# Design review: a minibinder for a Pim-3-like kinase

The target was serine/threonine-protein kinase pim-3-like isoform X2 from Triplophysa dalaica, possibly a single domain of it.

Target sequence: MEAKSTALFSSCYELGSSLGSGSHGLVCDGIRKSDGLEVAIKHVPLNNIRYVDTSKGEHLPKEVALQQELHKSETCPYIVKIYDWYLEDQLIMTMEYPRPCMTLHDFIQCHPSLLSETLARRLMTQAVTAAKYWIGHGVNHGDLSCDNFLINTDLMQVKIIDFGNGMLISTTNNLLSGYCDSAYAVADTVCGLGELLAKLVGSCHFTGITHKHIVSEECHDLINRSICTEPADRLTLDEFSDHKWFVLEEGQE

Starting binder, 67 residues: MKLTKKVIRRPSRDGKSTIMYVFFWYDGKPFLFQLDNVSDLSEEETEEAIEELKEEAEEFFEEYLKK

Backbone model:
Amino acid sequence: MEAKSTALFSSCYELGSSLGSGSHGLVCDGIRKSDGLEVAIKHVPLNNIRYVDTSKGEHLPKEVALQQELHKSETCPYIVKIYDWYLEDQLIMTMEYPRPCMTLHDFIQCHPSLLSETLARRLMTQAVTAAKYWIGHGVNHGDLSCDNFLINTDLMQVKIIDFGNGMLISTTNNLLSGYCDSAYAVADTVCGLGELLAKLVGSCHFTGITHKHIVSEECHDLINRSICTEPADRLTLDEFSDHKWFVLEEGQE
Amino acid sequence: MKLTKKVIRRPSRDGKSTIMYVFFWYDGKPFLFQLDNVSDLSEEETEEAIEELKEEAEEFFEEYLKK
């Protein structure tokens, strides 16, 4: 495994202010020196790095290996792209920072009057597109939630972040460290999507967030069938994306 | 006026608590509540919280029906 030194990081990027913590590390903003592009920069201490052995025989930081799978030959507009990574005395990853943005969690807290099933459908369509993409590229995110989506508030576009708890999807029955099976990945993803939808349309009584509206029968059914306790009873990802809730639009009749 | 309910429990993201999703149906109309940190509550406290949600749902539906 060949990684770039942290001295090279400093020659390519200007480090800014802390943005907070992600899985296993600290996130800052910054600037790529070559073109002035605003970026997010994640620092992972050596003792927090999880490694995986890829099918090509590489021994890589797991999050880097996942990002390489997601960005081999195509891209998804709803997944944050990694630009560079550096490994010496820590892991440094530079990635998209789609300003103006906030977490979807913060958006829900700060703008409850904007939440409707129409907006939820728009955001969930993007989330489902991302989820189908990462599953189709042999990746499971492992921590799908409103905390791990950034929303660009000018575009109402979301991008998922932080694959630090993710896993590669195994093509065999022999599960190596850092790998999960396909059935687990799909059931985990469908449950995460259902819980995300519940957060967008539901009421959280103990946090002071009140219910904003009566949910449609279609929305209620979709959530109920996606978050059920037994993973084998959950909808498939295709059944989620094809659910009649997604085809309901104002004026459609 | 009749409410029915269904409760689904899921572990929280950090694994330290439980999220309880409470699905209500009032006169065929669905309503959804989410209760965080349920594992910190006794069974009696949990049932009291569910009854409060039921009362809130009934009040909401009564106001909704006036429109």

The site centred on target helices bearing Glu195, Ala198, His220 and Ile223, and on neighbouring loops. The binder covered it with three strands, a helix and loops, and its third strand made backbone hydrogen bonds to the target's Ser203, His205 and Val215.

Nothing was assayed: all structures and effects on binding are model predictions. Each step changed the template, meaning the best design so far. Changes always refer to binder residues.

## 1. L35Y

Carrying L35Y, the binder was predicted to attach about as firmly as the template, which was kept. Tyrosine lay against the target's His205 and Phe206, as leucine had, while the binder's Leu41 lost touch with Phe206. The larger side chain fitted this third-strand position without evident benefit.

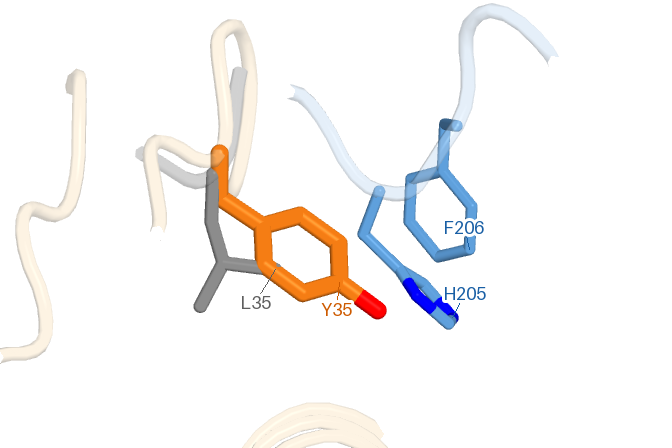
L35Y beside the target's His205 and Phe206, with the old side chain gray, the new one orange and target residues blue. Only one of the repeated predictions is pictured each time, with dashes for its possible hydrogen bonds; the text follows the consensus of the predictions, so the two can differ.

## 2. L35F

The predicted consequence of L35F for complex formation was a loss, so Leu35 stayed. No reliable pose emerged to compare with leucine's packing on the target's His205 and Phe206. Since tyrosine had been tolerated, ring size alone could not explain the result.

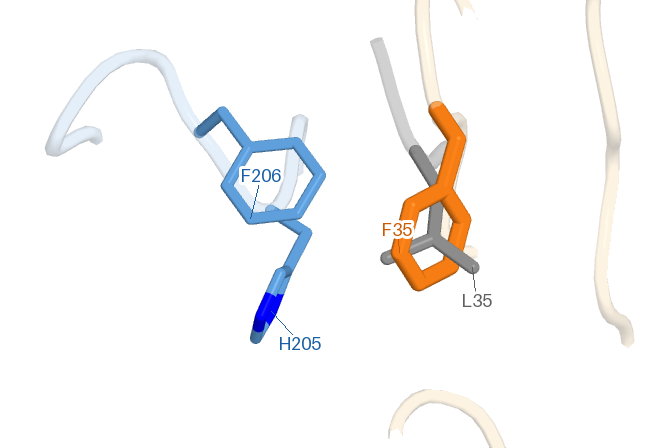
L35F with the target's His205 and Phe206.

## 3. Q34K

With Q34K in the binder, predicted affinity fell sharply, and the change was dropped. Gln34, on the third strand, had touched the target's Cys204 and made backbone hydrogen bonds to Ser203 and His205. The lysine variant could not be placed with confidence. Repulsion from the target's nearby Lys199 was one possible cause.

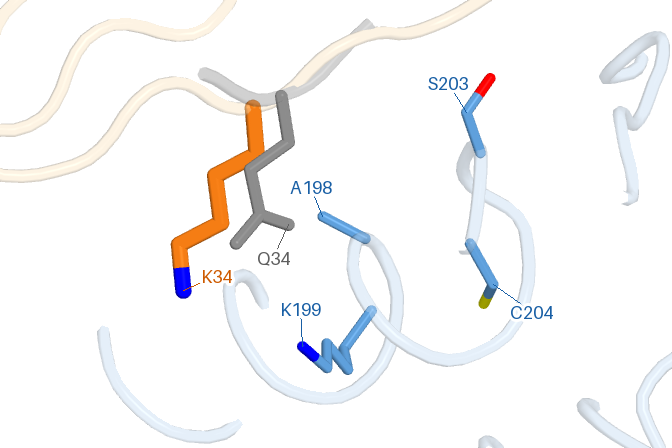
Q34K with the target's Ala198, Lys199, Ser203 and Cys204.

## 4. Q34I

With Q34I, the template was far outperformed in predicted binding, and this variant replaced it. Isoleucine preserved glutamine's contacts and added packing against the target's Ala198 and Lys199. A branched hydrocarbon probably suited alanine's methyl group and lysine's aliphatic stem better than an amide did. Beta-branching also favors strand geometry.

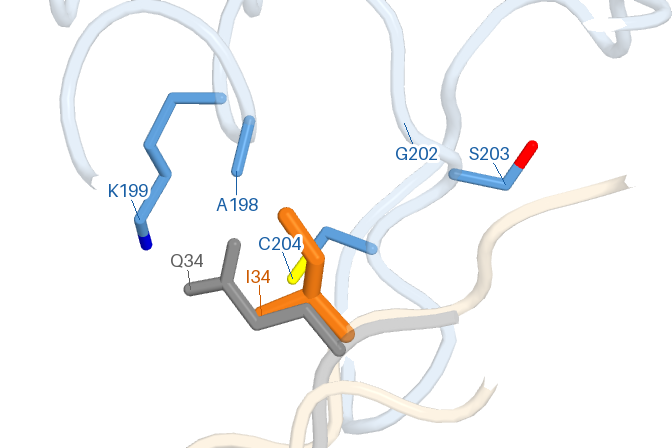
Q34I with the target's Ala198, Lys199, Gly202, Ser203 and Cys204.

## 5. F23L and L32A

For F23L with L32A, the computed call was far worse, and neither was kept. Phe23, on the second strand, had rested on the target's His220 and Ile223, and Leu32, on the third, on Ala198 and Gly202. The variant had no dependable pose. Shrinking both side chains may have hollowed out the interface, though their effects could not be separated.

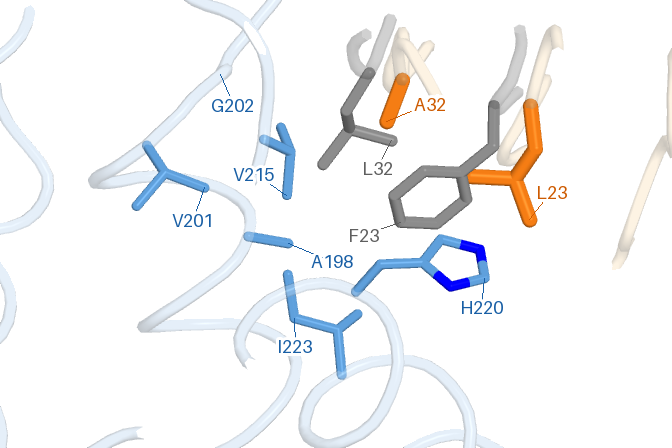
F23L and L32A with the target's Ala198, Gly202, His220 and Ile223.

## 6. R10N and F33S

Carrying R10N and F33S, the binder was expected to hold about as firmly as before, so the template stood. Arg10, on the first strand, had touched the target's Ile227 and sat near the like-charged Arg234. Asparagine removed that charge and hydrogen-bonded to the target's Glu195, Thr229 and Ile227 backbone. Serine, however, only grazed the target's Ser203, which Phe33 had packed against. The changes may have cancelled, or each mattered little.

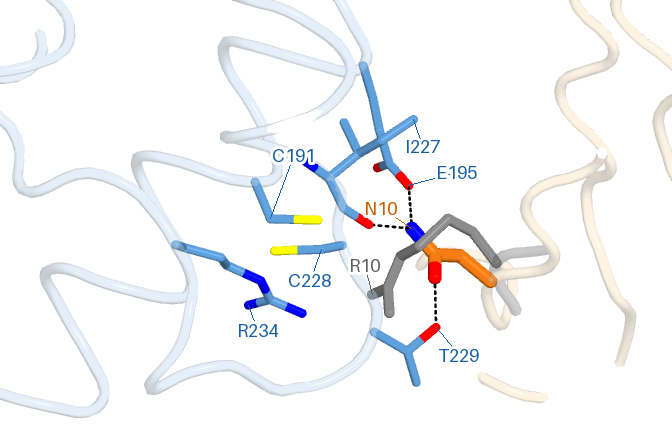
R10N with the target's Glu195, Ile227, Thr229 and Arg234.

## 7. F31L and F60V

F31L with F60V brought a predicted gain in complex formation and became the template. Leu31, on the third strand, still met the target's Lys212 and His213, and Val60, on the helix, still met Lys212 and Ile214. The binder's Pro30 gained packing on the target's Glu217 and His220. Smaller side chains may have let the binder settle closer, but neither change was tested alone.

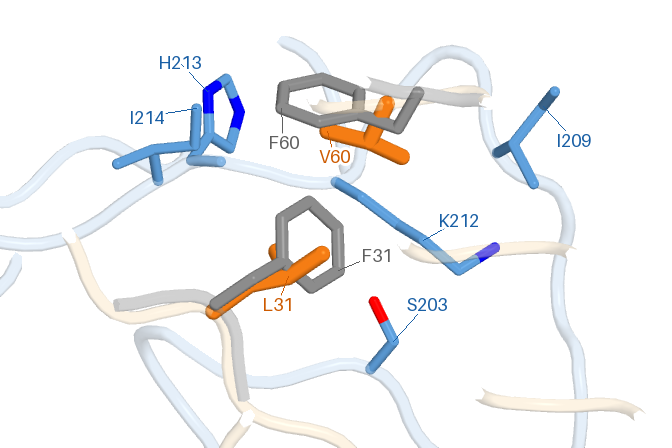
F31L and F60V with the target's Lys212, His213 and Ile214.

## 8. R13P and I34V

When R13P and I34V went in, computed affinity dropped steeply, and both were discarded. Arg13, in a loop, had formed a salt bridge with the target's Asp143 and touched Ser145, whereas uncharged proline scarcely reached Asp143. Valine, one carbon smaller than isoleucine, kept the target's Ala198 and Lys199 but lost Cys204. Either change could have contributed.

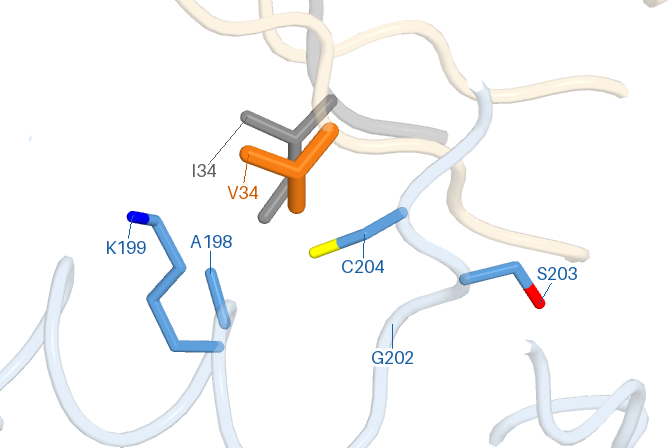
I34V with the target's Ala198, Lys199, Ser203 and Cys204.

## 9. I34V and E59Y

Against I34V with E59Y, the template remained the better predicted binder. Valine again lost the target's Cys204, and this time the backbone hydrogen bond to Ser203 went too. Position 59, on the helix, made no lasting target contact as either residue. That pointed to valine, although an indirect effect of tyrosine was possible. The milder loss here also suggested that R13P had carried a cost in step 8.

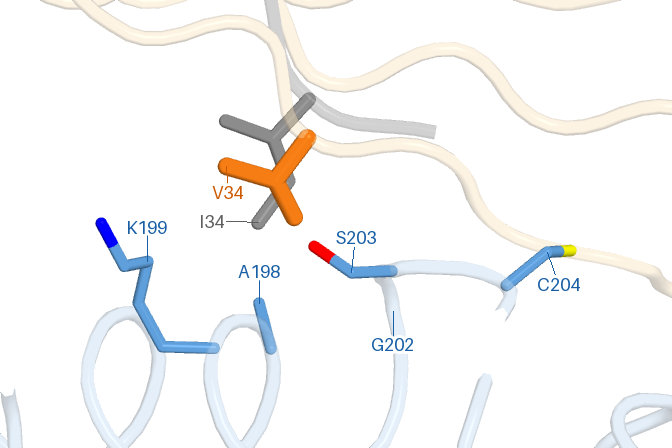
I34V with the target's Ala198, Lys199, Gly202 and Cys204.

## 10. F23D and L32K

The modelled verdict on F23D with L32K was far worse, leaving the template in place. Aspartate traded phenylalanine's packing for hydrogen bonds to the target's His220 and Asn224. Lysine left the target's Ala198 and Gly202, touched Ile223 and also bonded to Asn224. The new bonds probably could not repay the lost nonpolar packing and the cost of stripping water from two charges.

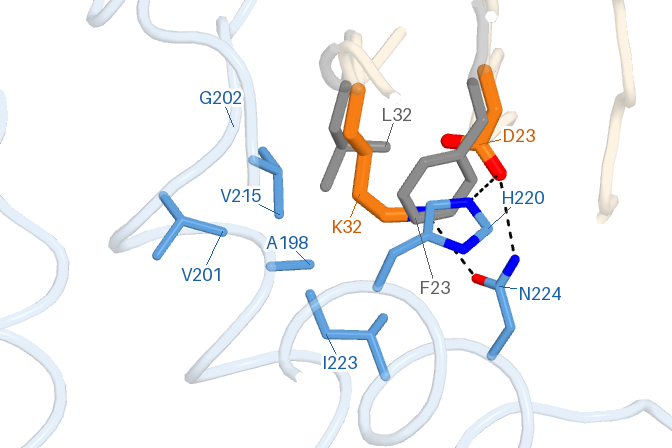
F23D and L32K with the target's Ala198, Gly202, His220, Ile223 and Asn224.

## 11. F23V and F33H

Carrying F23V and F33H, the binder was predicted to attach much less firmly and was set aside. Histidine kept Phe33's contacts with the target's Ser203 and Lys212. Valine reached the target's His220 but not Ile223, and the binder's Ile8 lost the target's Asn224 and Ile227. The missing ring at position 23 was the likelier cause, though it was not isolated.

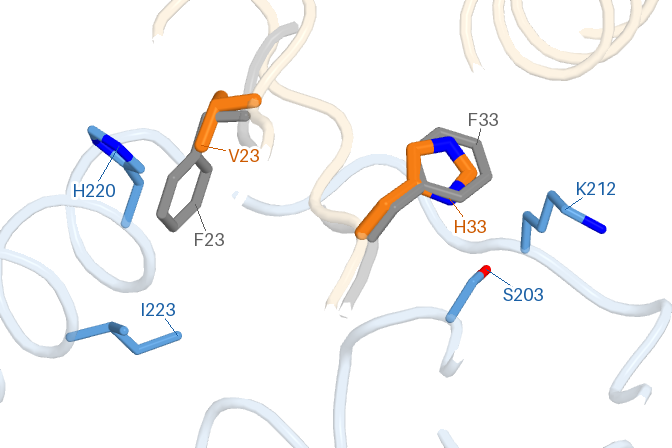
F23V and F33H with the target's Ser203, Lys212, His220 and Ile223.

## 12. K6Q and W25F

For K6Q with W25F, the computed consequence was a gain, and both entered the template. Lys6, on the first strand, had lacked a stable contact in the template, whereas glutamine's amide hydrogen-bonded to the target's His220 and Asn224. On the second strand, phenylalanine gave up tryptophan's hydrogen bond to the target's Glu217 but stayed against His220. The credit belonged to the pair. The binder's Ile34 also lost the target's Cys204, so that contact seemed dispensable.

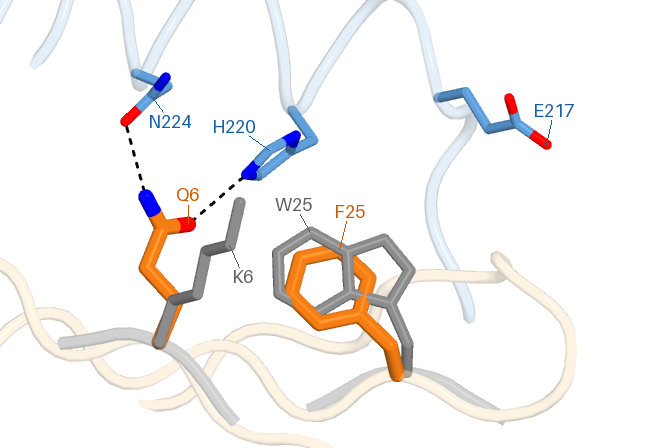
K6Q and W25F with the target's Glu217, His220 and Asn224.

## 13. L53M

With L53M in the binder, predicted affinity roughly held, and leucine was retained. Both nonpolar residues packed from the helix onto the target's His205. The binder's Glu52 gained a hydrogen bond to that histidine, and Ile34 regained the target's Cys204, with no clear net benefit.

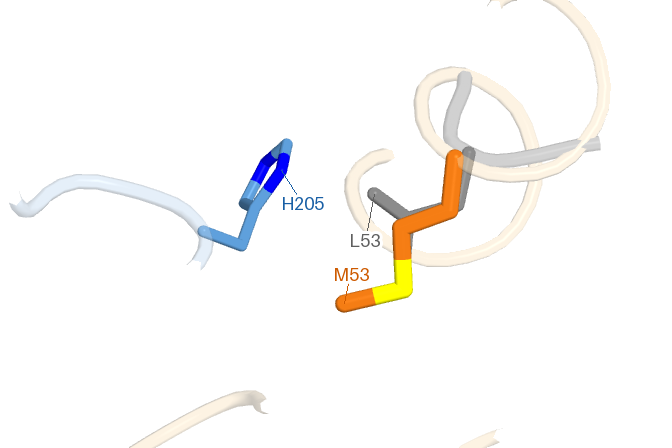
L53M with the target's His205.

## 14. F23M and F25V

Against F23M with F25V, the template was by far the better predicted binder and stayed. Methionine kept the target's His220 but lost Ile223, and valine hardly met His220. Removing both rings probably left that histidine poorly covered. A new salt bridge from the binder's Arg10 to the target's Glu195 did not compensate.

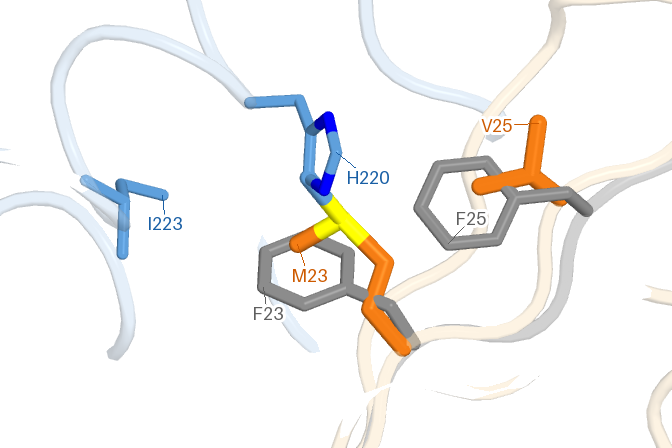
F23M and F25V with the target's His220 and Ile223.

## 15. I8L and P30E

For I8L with P30E, the predicted call was worse, and neither was adopted. On the first strand, leucine matched isoleucine's contacts with the target's Asn224 and Ile227. On the third, glutamate kept the backbone bond to the target's Val215 and added a hydrogen bond to His220, but lost proline's packing on Val215 and Ser216. It also brought negative charge close to the target's Glu217, a plausible but unisolated cause.

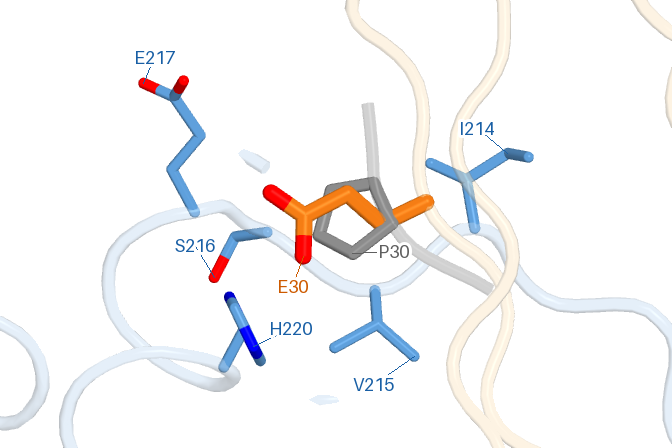
P30E with the target's Val215, Ser216, Glu217 and His220.

## The final design

The best design came from step 12 and carried K6Q, W25F, F31L, Q34I and F60V. It was predicted to bind far better than the start, with a confidently modelled interface.

Final sequence: MKLTKQVIRRPSRDGKSTIMYVFFFYDGKPLLFILDNVSDLSEEETEEAIEELKEEAEEVFEEYLKK

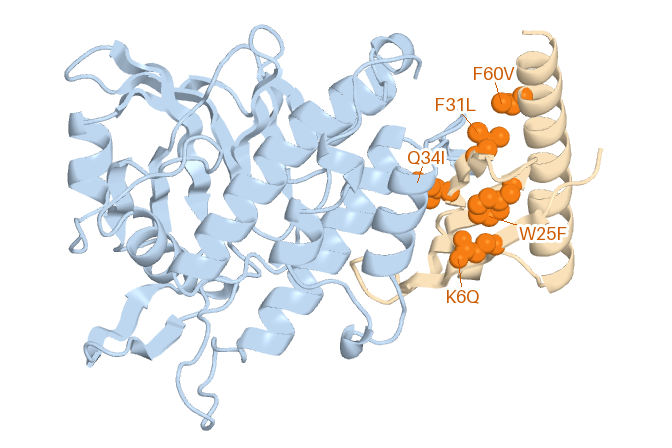
The whole final complex, with the target pale blue, the binder pale orange and side chains that differ from the start as orange spheres.

## What this target wants

The predictions favored a third strand hydrogen-bonded to the target's backbone at Ser203, His205 and Val215, with nonpolar side chains alongside. The clearest preference was for the binder's Ile34 against the target's Ala198 and Lys199. Lysine there fared much worse than glutamine, and both valine variants lost ground.

Paired changes supported keeping the binder's Phe23 over the target's His220 and Ile223, Leu32 on Ala198, and Arg13 near Asp143. Every variant lacking Phe23 was predicted to be far worse. The models also favored Gln6 with Phe25 around the target's His220, and the smaller Leu31 with Val60 near its Lys212 loop. Binder positions 10, 33 and 53 showed some latitude, and position 35 accepted tyrosine but not phenylalanine.

The predictions argued against shrinking or charging binder positions 23 and 32, and more tentatively against an acid near the target's Glu217. Extra hydrogen bonds did not make up for lost central packing.